Lysozyme g is the goose-type member of the lysozymes, enzymes that cut bacterial cell walls. The target here came from a bony vertebrate, and the binder was a helical miniprotein of 64 residues.

Target sequence: MGSHEMAEELKHMNKYKSIIKRVGRNHGVAPSVIAGIISRETRAGTGAGLDNGWGDNGNAFGLMQVDKNYHRPRGRWDSEEHLSQATGILVDIIGSVQKKFPSWTEEQQLRGGLAAYNMGLDNVHSYSEVDKKTTGGDYSKDVLARAQFYKSNDY

Starting binder: MALTAEEVDENVDIFLIQLGGGPDADTPRFREMRARWARRLEEYLAQADPEDRARGERRLREAA

The two are predicted to dock like this:
């Protein structure tokens, strides 16, 4: 993804900046990480595959692509309610990763949680292969790279 | 059993992503979380080769 594309995406993400910061504060998740997920999942809502907020052939909803097969989606696709639901799901998953891998550092447990957000906890077996079964094989690494970009833009 | 440079740098990268510097970073919840993560990161860095540890510590100082 080129620098012009990220600068353009930033303009769209900025519509959600205050909501992202509030949701992050309420859940104890860095706003830049939330932005990283929104960036990877939907390019701040501009992703070509969205249809009324639905992606993944209708299986995933909203800016953070909540899986309807495991959760009843709440709120509008680009709302604080949606972001709060999705972030709460992430926090629960990180907690489960911490229990499954207590010897991992907090940083490694966050990355494992991001990978599990995409591929499910049952697919997290080792840190060295944490992304192997994720979409594109790079989900958590890419989300964290995007989070670095948004952190440098005051998220 | 030495940690690789890549493993050390990645843990520092992720810590710095989570380390807020603005108003959101000043909540009691974030302050407590940062203290816990910093302690664990420091313990982790103690296991690294001296060059990798020094690089990580410099990056943490420069971000402070």
């Amino acid at each position: 993804m080129g620098s012009h594309e990220m600068a353009e995406e930033l303009k769209h993400m900025n519509k959600y900046k205050s909501i992202i910061k509030r949701v992050g504060r309420n859940h104890g998740v860095a706003p830049s990480v939330i932005a990283g997920i929104i960036s990877r999942e939907t390019r701040a809502g501009t992703g070509a595959g969205l249809d009324n907020g639905w992606g993944d052939n209708g299986n995933a909803f909203g800016l953070m692509q909540v899986d309807k097969n495991y959760h009843r989606p709440r709120g509008r696709w680009d709302s604080e309610e949606h972001l709060s639901q999705a972030t709460g799901i992430l926090v629960d998953i990180i907690g489960s990763v911490q229990k499954k891998f207590p010897s991992w550092t907090e940083e490694q447990q966050l990355r494992g949680g991001l990978a599990a957000y995409n591929m499910g906890l049952d697919n997290v077996h080792s840190y060295s292969e944490v992304d192997k079964k994720t979409t594109g094989g790079d989900y958590s690494k890419d989300v964290l790279a995007r989070a670095q970009f948004y952190k440098s833009n005051d998220y | 059993m030495a940690l690789t440079a890549e493993e050390v740098d990645e843990n520092v990268d992720i810590f710095l992503i989570q380390l807020g510097g603005g108003p959101d970073a000043d909540t009691p919840r974030f302050r407590e979380m940062r203290a816990r993560w910093a302690r664990r990161l420091e313990e982790y860095l103690a296991q690294a080769d001296p060059e990798d540890r020094a690089r990580g510590e410099r990056r943490l100082r420069e971000a402070a």

The site was mostly helical. The binder's first helix lay across target residues E107, L110, L144, A147 and Q148, with a salt bridge to R111. Its second helix faced the target's T105 and E106, and the loop between the helices reached the target's R25.

All structures and binding effects described here were computed, and none were measured. Each round made one mutation in the incumbent, the best design up to that point.

## Round 1: F15M

The binder's F15, in the first helix, rested against the target's E107 and was changed to methionine. Computed binding went down, and the incumbent stayed. M15 still leaned on E107, and new contacts appeared with the target's H27 and A30. A flat, rigid ring may cover the glutamate's carbon chain better than a flexible methionine does.

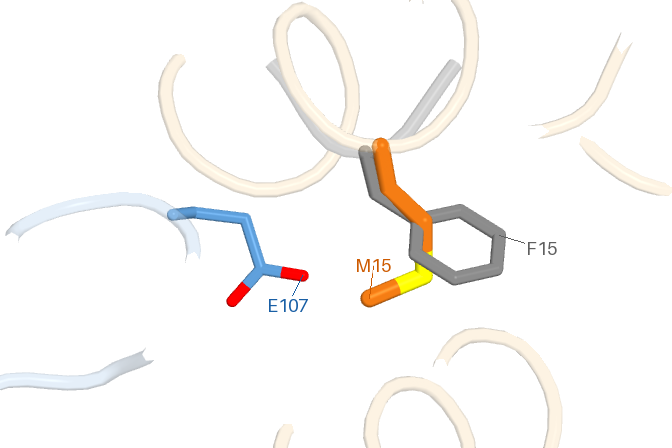
F15M beside the target's E107, with the old side chain in gray, the new one in orange and target residues in blue. Here and below, any dashes link polar atoms that lie close in one sampled model; the text counts only contacts that most of the models share.

## Round 2: N11Y

In the same helix, N11 made a hydrogen bond to the target's T105. Tyrosine in its place was predicted to be deleterious and was dropped. Y11 lay against the target's T105 and E107 and hydrogen-bonded to E107, but the bond to T105 was gone. That particular bond may have been worth more than the added surface.

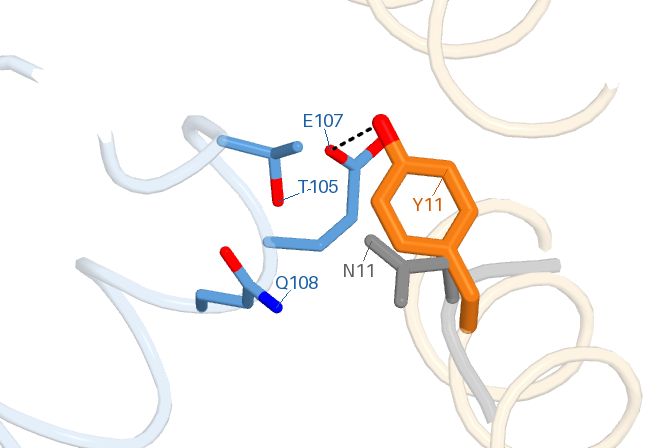
N11Y with target residues T105, E107 and Q108.

## Round 3: L16V

L16, also in the first helix, only grazed the target's K151. The change to valine was predicted to be neutral, so leucine remained. V16 brushed the same lysine, suggesting that this position sat too far toward the edge for a smaller side chain to matter.

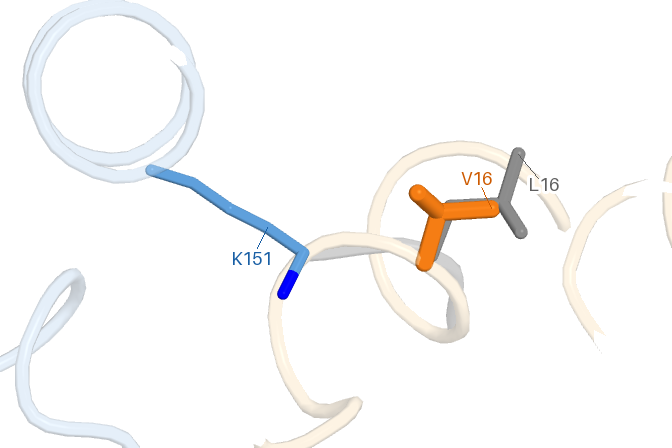
L16V near the target's K151.

## Round 4: R29H

R29, early in the binder's second helix, made light contact with the target's H27 and G28. With histidine there, computed binding held steady and the incumbent was unchanged. H29 had no lasting contact with the target, so the arginine had probably been contributing little.

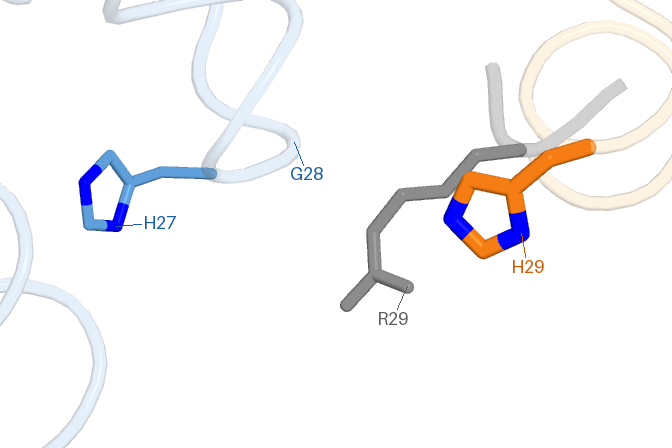
R29H with target residues H27 and G28.

## Round 5: G20D

G20, in the binder's loop, skimmed the target's K151. Aspartate was predicted to be tolerated, though it offered no gain and was not kept. An acid beside a lysine might have formed a salt bridge, but D20 made only the same glancing contact.

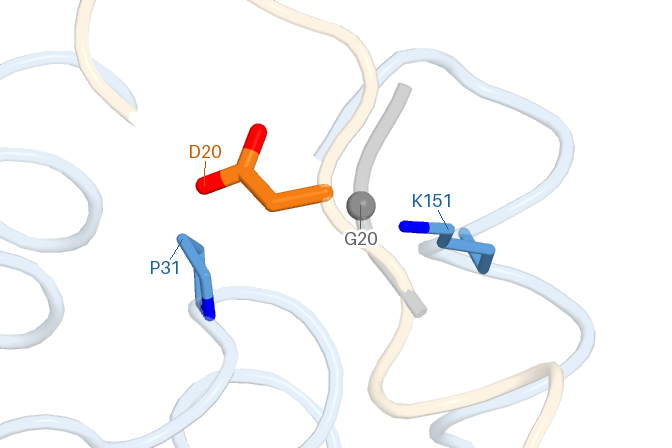
G20D with target residues P31 and K151.

## Round 6: R40I

R40, in the second helix, lay along the target's E106 and formed a salt bridge with it. When it became isoleucine, predicted affinity decreased sharply, and the mutation was rejected. The binder could no longer be placed reliably on the target. A short, branched, uncharged side chain was presumably a poor match for this acidic, polar patch.

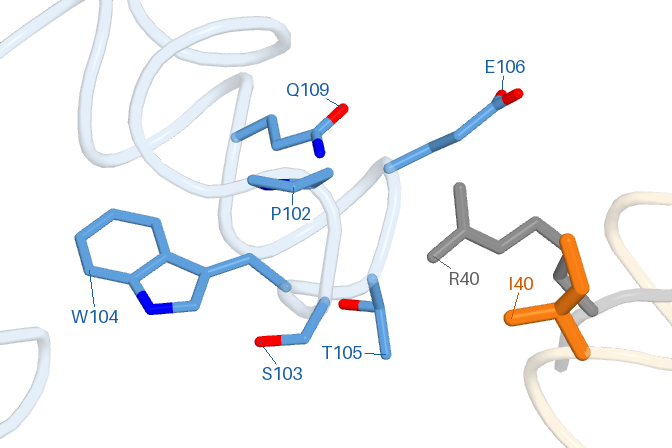
R40I with the target's P102 to E106 stretch and Q109.

## Round 7: L41Y

The binder's neighboring L41 just reached the target's E107. Tyrosine left the modelled interaction about as strong as before and was not adopted. Y41 found no consistent partner. The binder gained contacts around the target's T105 and E107 while losing some with E106, shifts that may have cancelled out.

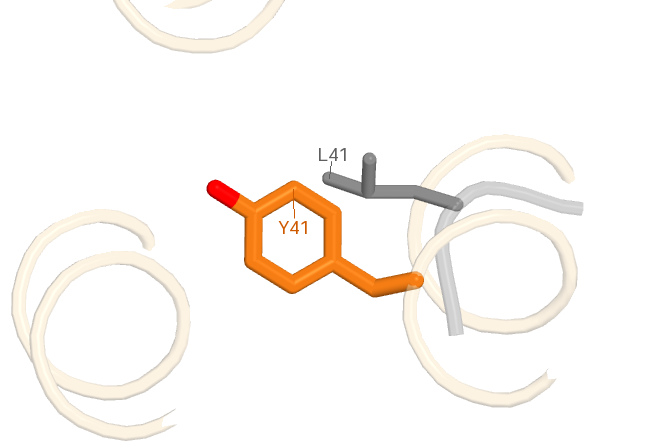
L41Y, with the old binder laid onto the new pose and no target residue close enough to draw.

## Round 8: I17Y

I17, in the first helix, nestled against the target's L144, A147 and Q148, and its backbone hydrogen-bonded to the target's S32. Tyrosine was predicted to be severely damaging, so isoleucine stayed. No trustworthy binding pose emerged. The likely explanation was that a long, rigid phenol could not fit where the compact isoleucine had.

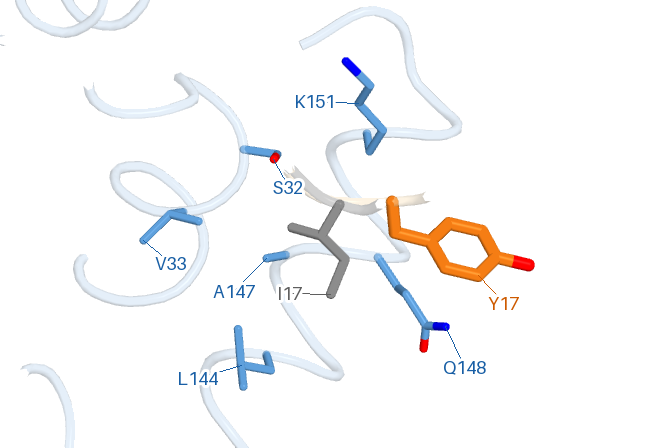
I17Y among target residues S32, V33, L144, A147, Q148 and K151.

## Round 9: A25Q

A25, in the binder's loop, had no regular contact with the target. With glutamine there, computed binding went up, and A25Q became the incumbent. Q25 hydrogen-bonded to the backbone of the target's K21 and lay against the target's R25 and P31.

Nearby, the binder's R29 gained bonds to the target backbone at N26 and H27, and its M33 met the target's G28, although its D24 lost a salt bridge to the target's R25. The longer side chain seemed to bridge a gap and help seat this end of the binder.

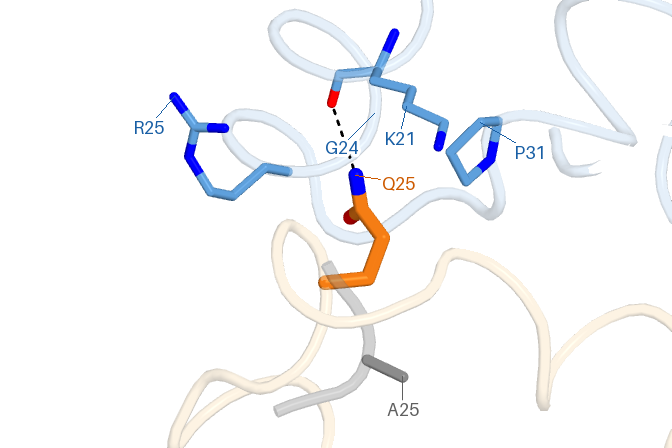
A25Q with target residues K21, G24, R25 and P31.

## Round 10: I17F

The binder's I17, still against the target's L144, A147 and Q148, was next changed to phenylalanine. The modelled interaction got much weaker, and the incumbent stood. As with tyrosine, the pose became too uncertain to interpret. Since phenylalanine has no hydroxyl, the ring's bulk and shape were the probable trouble in both cases.

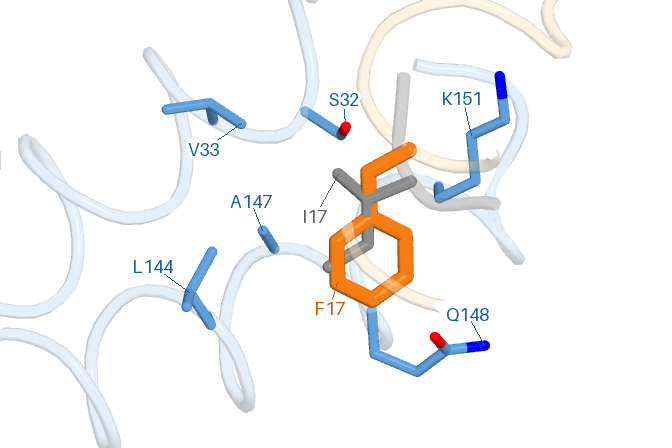
I17F among target residues S32, V33, L144, A147, Q148 and K151.

## Round 11: Q18D

Q18, in the first helix, sat against the target's L110. Aspartate was predicted to be deleterious and was discarded. D18 still met L110, but the binder's Q25 and R29 lost their hydrogen bonds to the target backbone. A charge beside a leucine is costly to shield from water, and it may have nudged this region out of position.

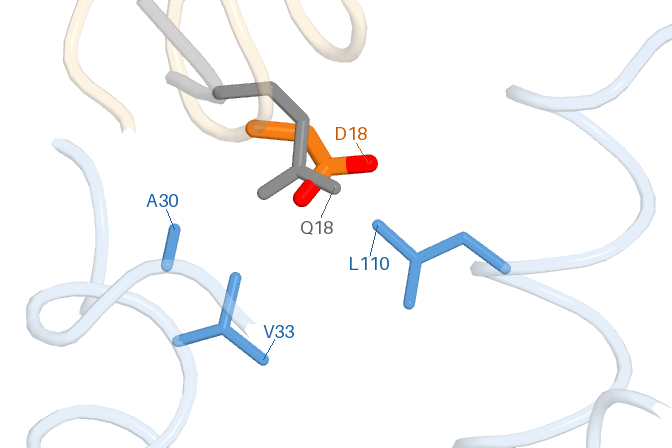
Q18D with target residues A30, V33 and L110.

## Round 12: R40K

The binder's R40, salt-bridged to the target's E106, was changed to lysine. Predicted affinity was essentially unchanged, and arginine was retained. K40 kept the salt bridge and lay along the glutamate. Set beside the isoleucine result, this suggested that the position needed a long, positively charged side chain, with either kind serving.

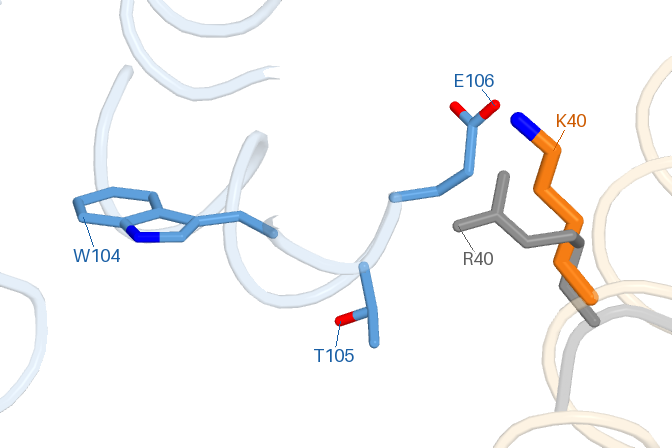
R40K with target residues W104, T105 and E106.

## Round 13: F30A

The binder's F30, in the second helix, covered the target's G24, R25, G28 and V29. Trimming it to alanine was predicted to be neutral, and the incumbent carried on. The new alanine no longer reached the target, and the binder's Q25, T27 and R29 lost contacts too. The contacts did not explain why so much could go at so little cost.

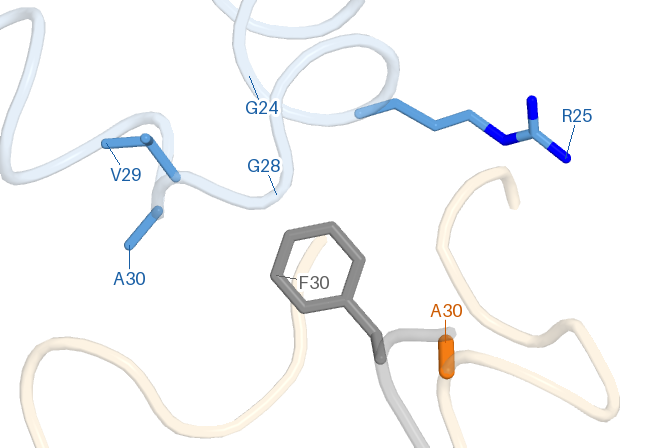
F30A with target residues G24, R25, G28, V29 and A30.

## Round 14: R36N

R36, in the second helix, formed its own salt bridge with the target's E106. Asparagine left computed binding about level and was not carried forward. N36 made no stable contact, while the binder's R40 settled more closely against E106. With that arginine still available, the bridge from R36 may have been redundant.

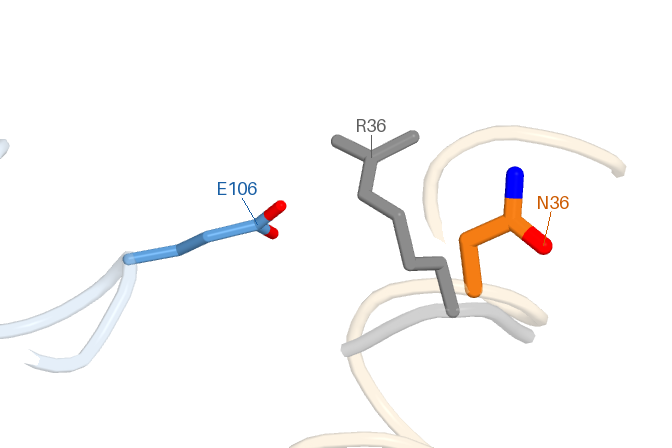
R36N near the target's E106.

## Round 15: M33Q

The binder's M33, in the second helix, rested on the target's G28 and was replaced by glutamine. Predicted affinity increased greatly, and the new incumbent carried both A25Q and M33Q. Q33 hydrogen-bonded to the backbone of G28. Farther away, the binder's L3 and N11 closed in on the target's T105, and N11 also on E107.

Glycine leaves its backbone exposed and offers little for a hydrophobic side chain to grip. Glutamine has about the reach of methionine but ends in an amide, which likely turned a loose contact into a directional one.

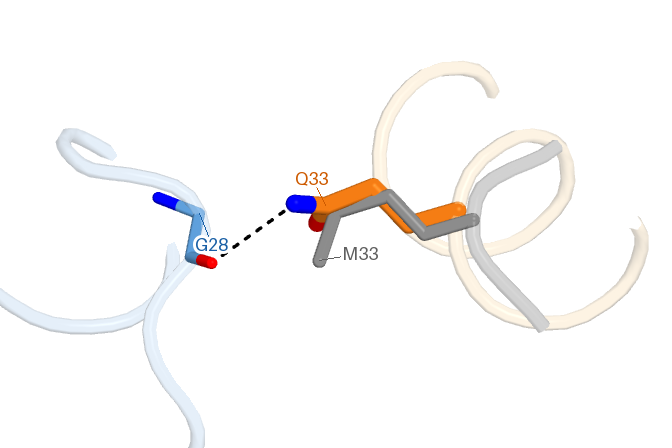
M33Q beside the target's G28.

## Round 16: E7D

E7, early in the first helix, lightly touched the target's Q108. Shortening it to aspartate made the modelled interaction weaker, so glutamate stayed. D7 fell out of contact, and the binder's L3 and F30 lost some packing. So faint a contact hardly explained the result, and aspartate's lower preference for helices may have contributed.

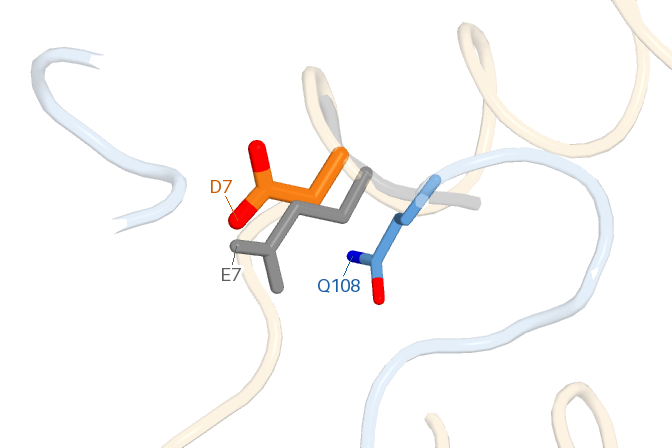
E7D near the target's Q108.

## Round 17: N11S

By now the binder's N11 both hydrogen-bonded to the target's T105 and fitted against T105 and E107. With serine, computed binding went down, and the mutation was set aside. S11 merely brushed E107 and was apparently too short for the bond to T105. Larger and smaller replacements had now both lost that bond, which pointed to asparagine's reach as the useful feature.

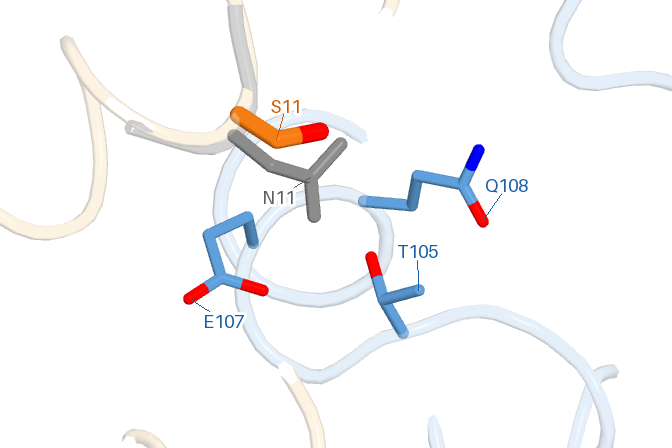
N11S with target residues T105, E107 and Q108.

## Round 18: G20D

Aspartate was tried again at the binder's G20, which now skirted the target's K151 and Y155. This time it was predicted to be highly damaging, and glycine was kept. D20 still only grazed K151. The binder's L19 gained a backbone bond to that lysine, but its G21 lost a backbone-to-backbone bond with the target's Y155, and packing at the target's T105 and E107 loosened.

The same mutation had been neutral before A25Q and M33Q. The loop may since have come to depend on a conformation that glycine adopts easily.

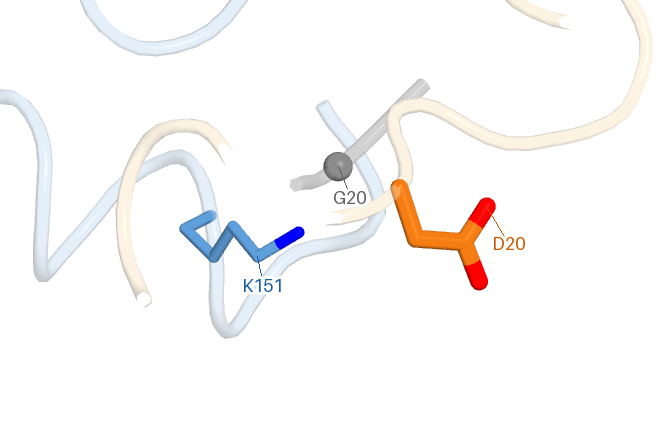
G20D near the target's K151, with the old binder laid onto the new pose.

## Round 19: L19F

L19, at the end of the first helix, had no persistent target contact in the incumbent. Phenylalanine was predicted to be beneficial and was kept. F19 made no lasting contact either. Instead, the binder's Q18 gained hydrogen bonds to the target backbone at G28 and A30, and its W37 met the target's E107, while its L3 and N11 lost some packing. The effect was probably indirect, perhaps through a change in how the helices sat together.

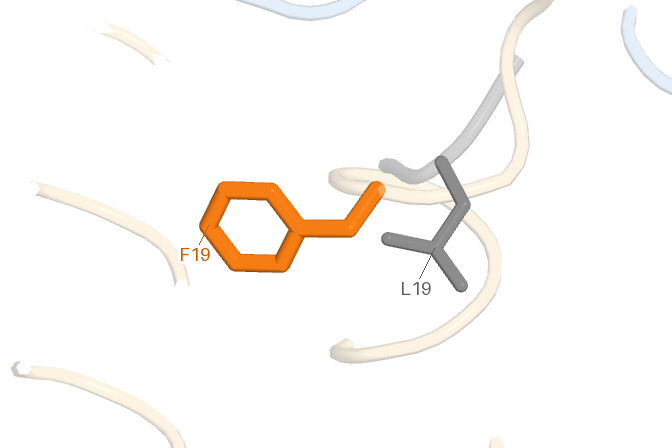
L19F, with no target residue close enough to draw.

## The best design

The best design carried L19F, A25Q and M33Q. Its predicted binding was far stronger than that of the starting binder, and its interface was modelled with confidence.

Final binder: MALTAEEVDENVDIFLIQFGGGPDQDTPRFREQRARWARRLEEYLAQADPEDRARGERRLREAA

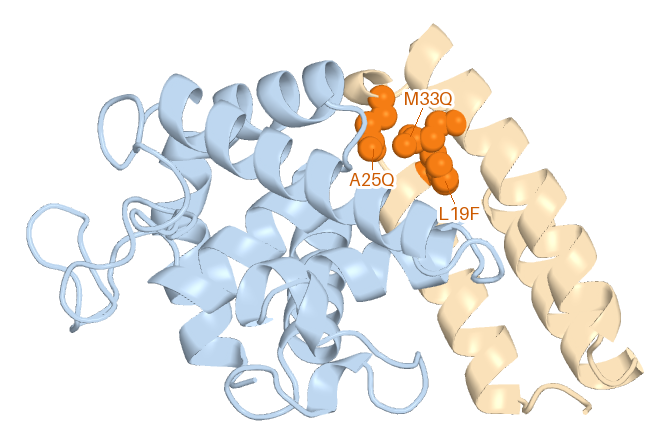
The final complex, with the target in pale blue, the binder in pale orange and the side chains that differ from the start as orange spheres.

## What this target wants

The predictions favored a snug hydrophobic center on the first helix. Binder residues I14 and I17 covered the target's L144, and position 17 preferred compact isoleucine to either aromatic tried. Beside them, the binder did best with a ring at 15 against the target's E107, asparagine at 11 for T105 and glutamate at 7. Its E10 held the target's R111 and Y127, though that position was never varied.

Around the target's K21 to P31 stretch, the predictions favored long, neutral, polar side chains. Glutamines at binder positions 18 and 33 bonded to the exposed backbone, with Q33 giving the largest predicted gain, and the binder's Q25 ended up against P31. Phenylalanine at binder position 19 appeared to help from outside the interface.

Near the target's E106, where the untested binder residue W37 also sat, position 40 favored arginine or lysine. In the final model R40 bonded to the target backbone at P102 and W104 instead of E106, so reach and hydrogen bonding may matter as much as charge. Binder positions 16, 29, 30, 36 and 41 each tolerated the one substitution tried.

The changes to avoid, by these predictions, were aromatics at binder position 17, isoleucine at 40, methionine at 15, tyrosine or serine at 11, and aspartate at 7 or 18. Aspartate at 20 was also costly once the new glutamines were in place, so a tolerated mutation deserves rechecking whenever the design around it changes.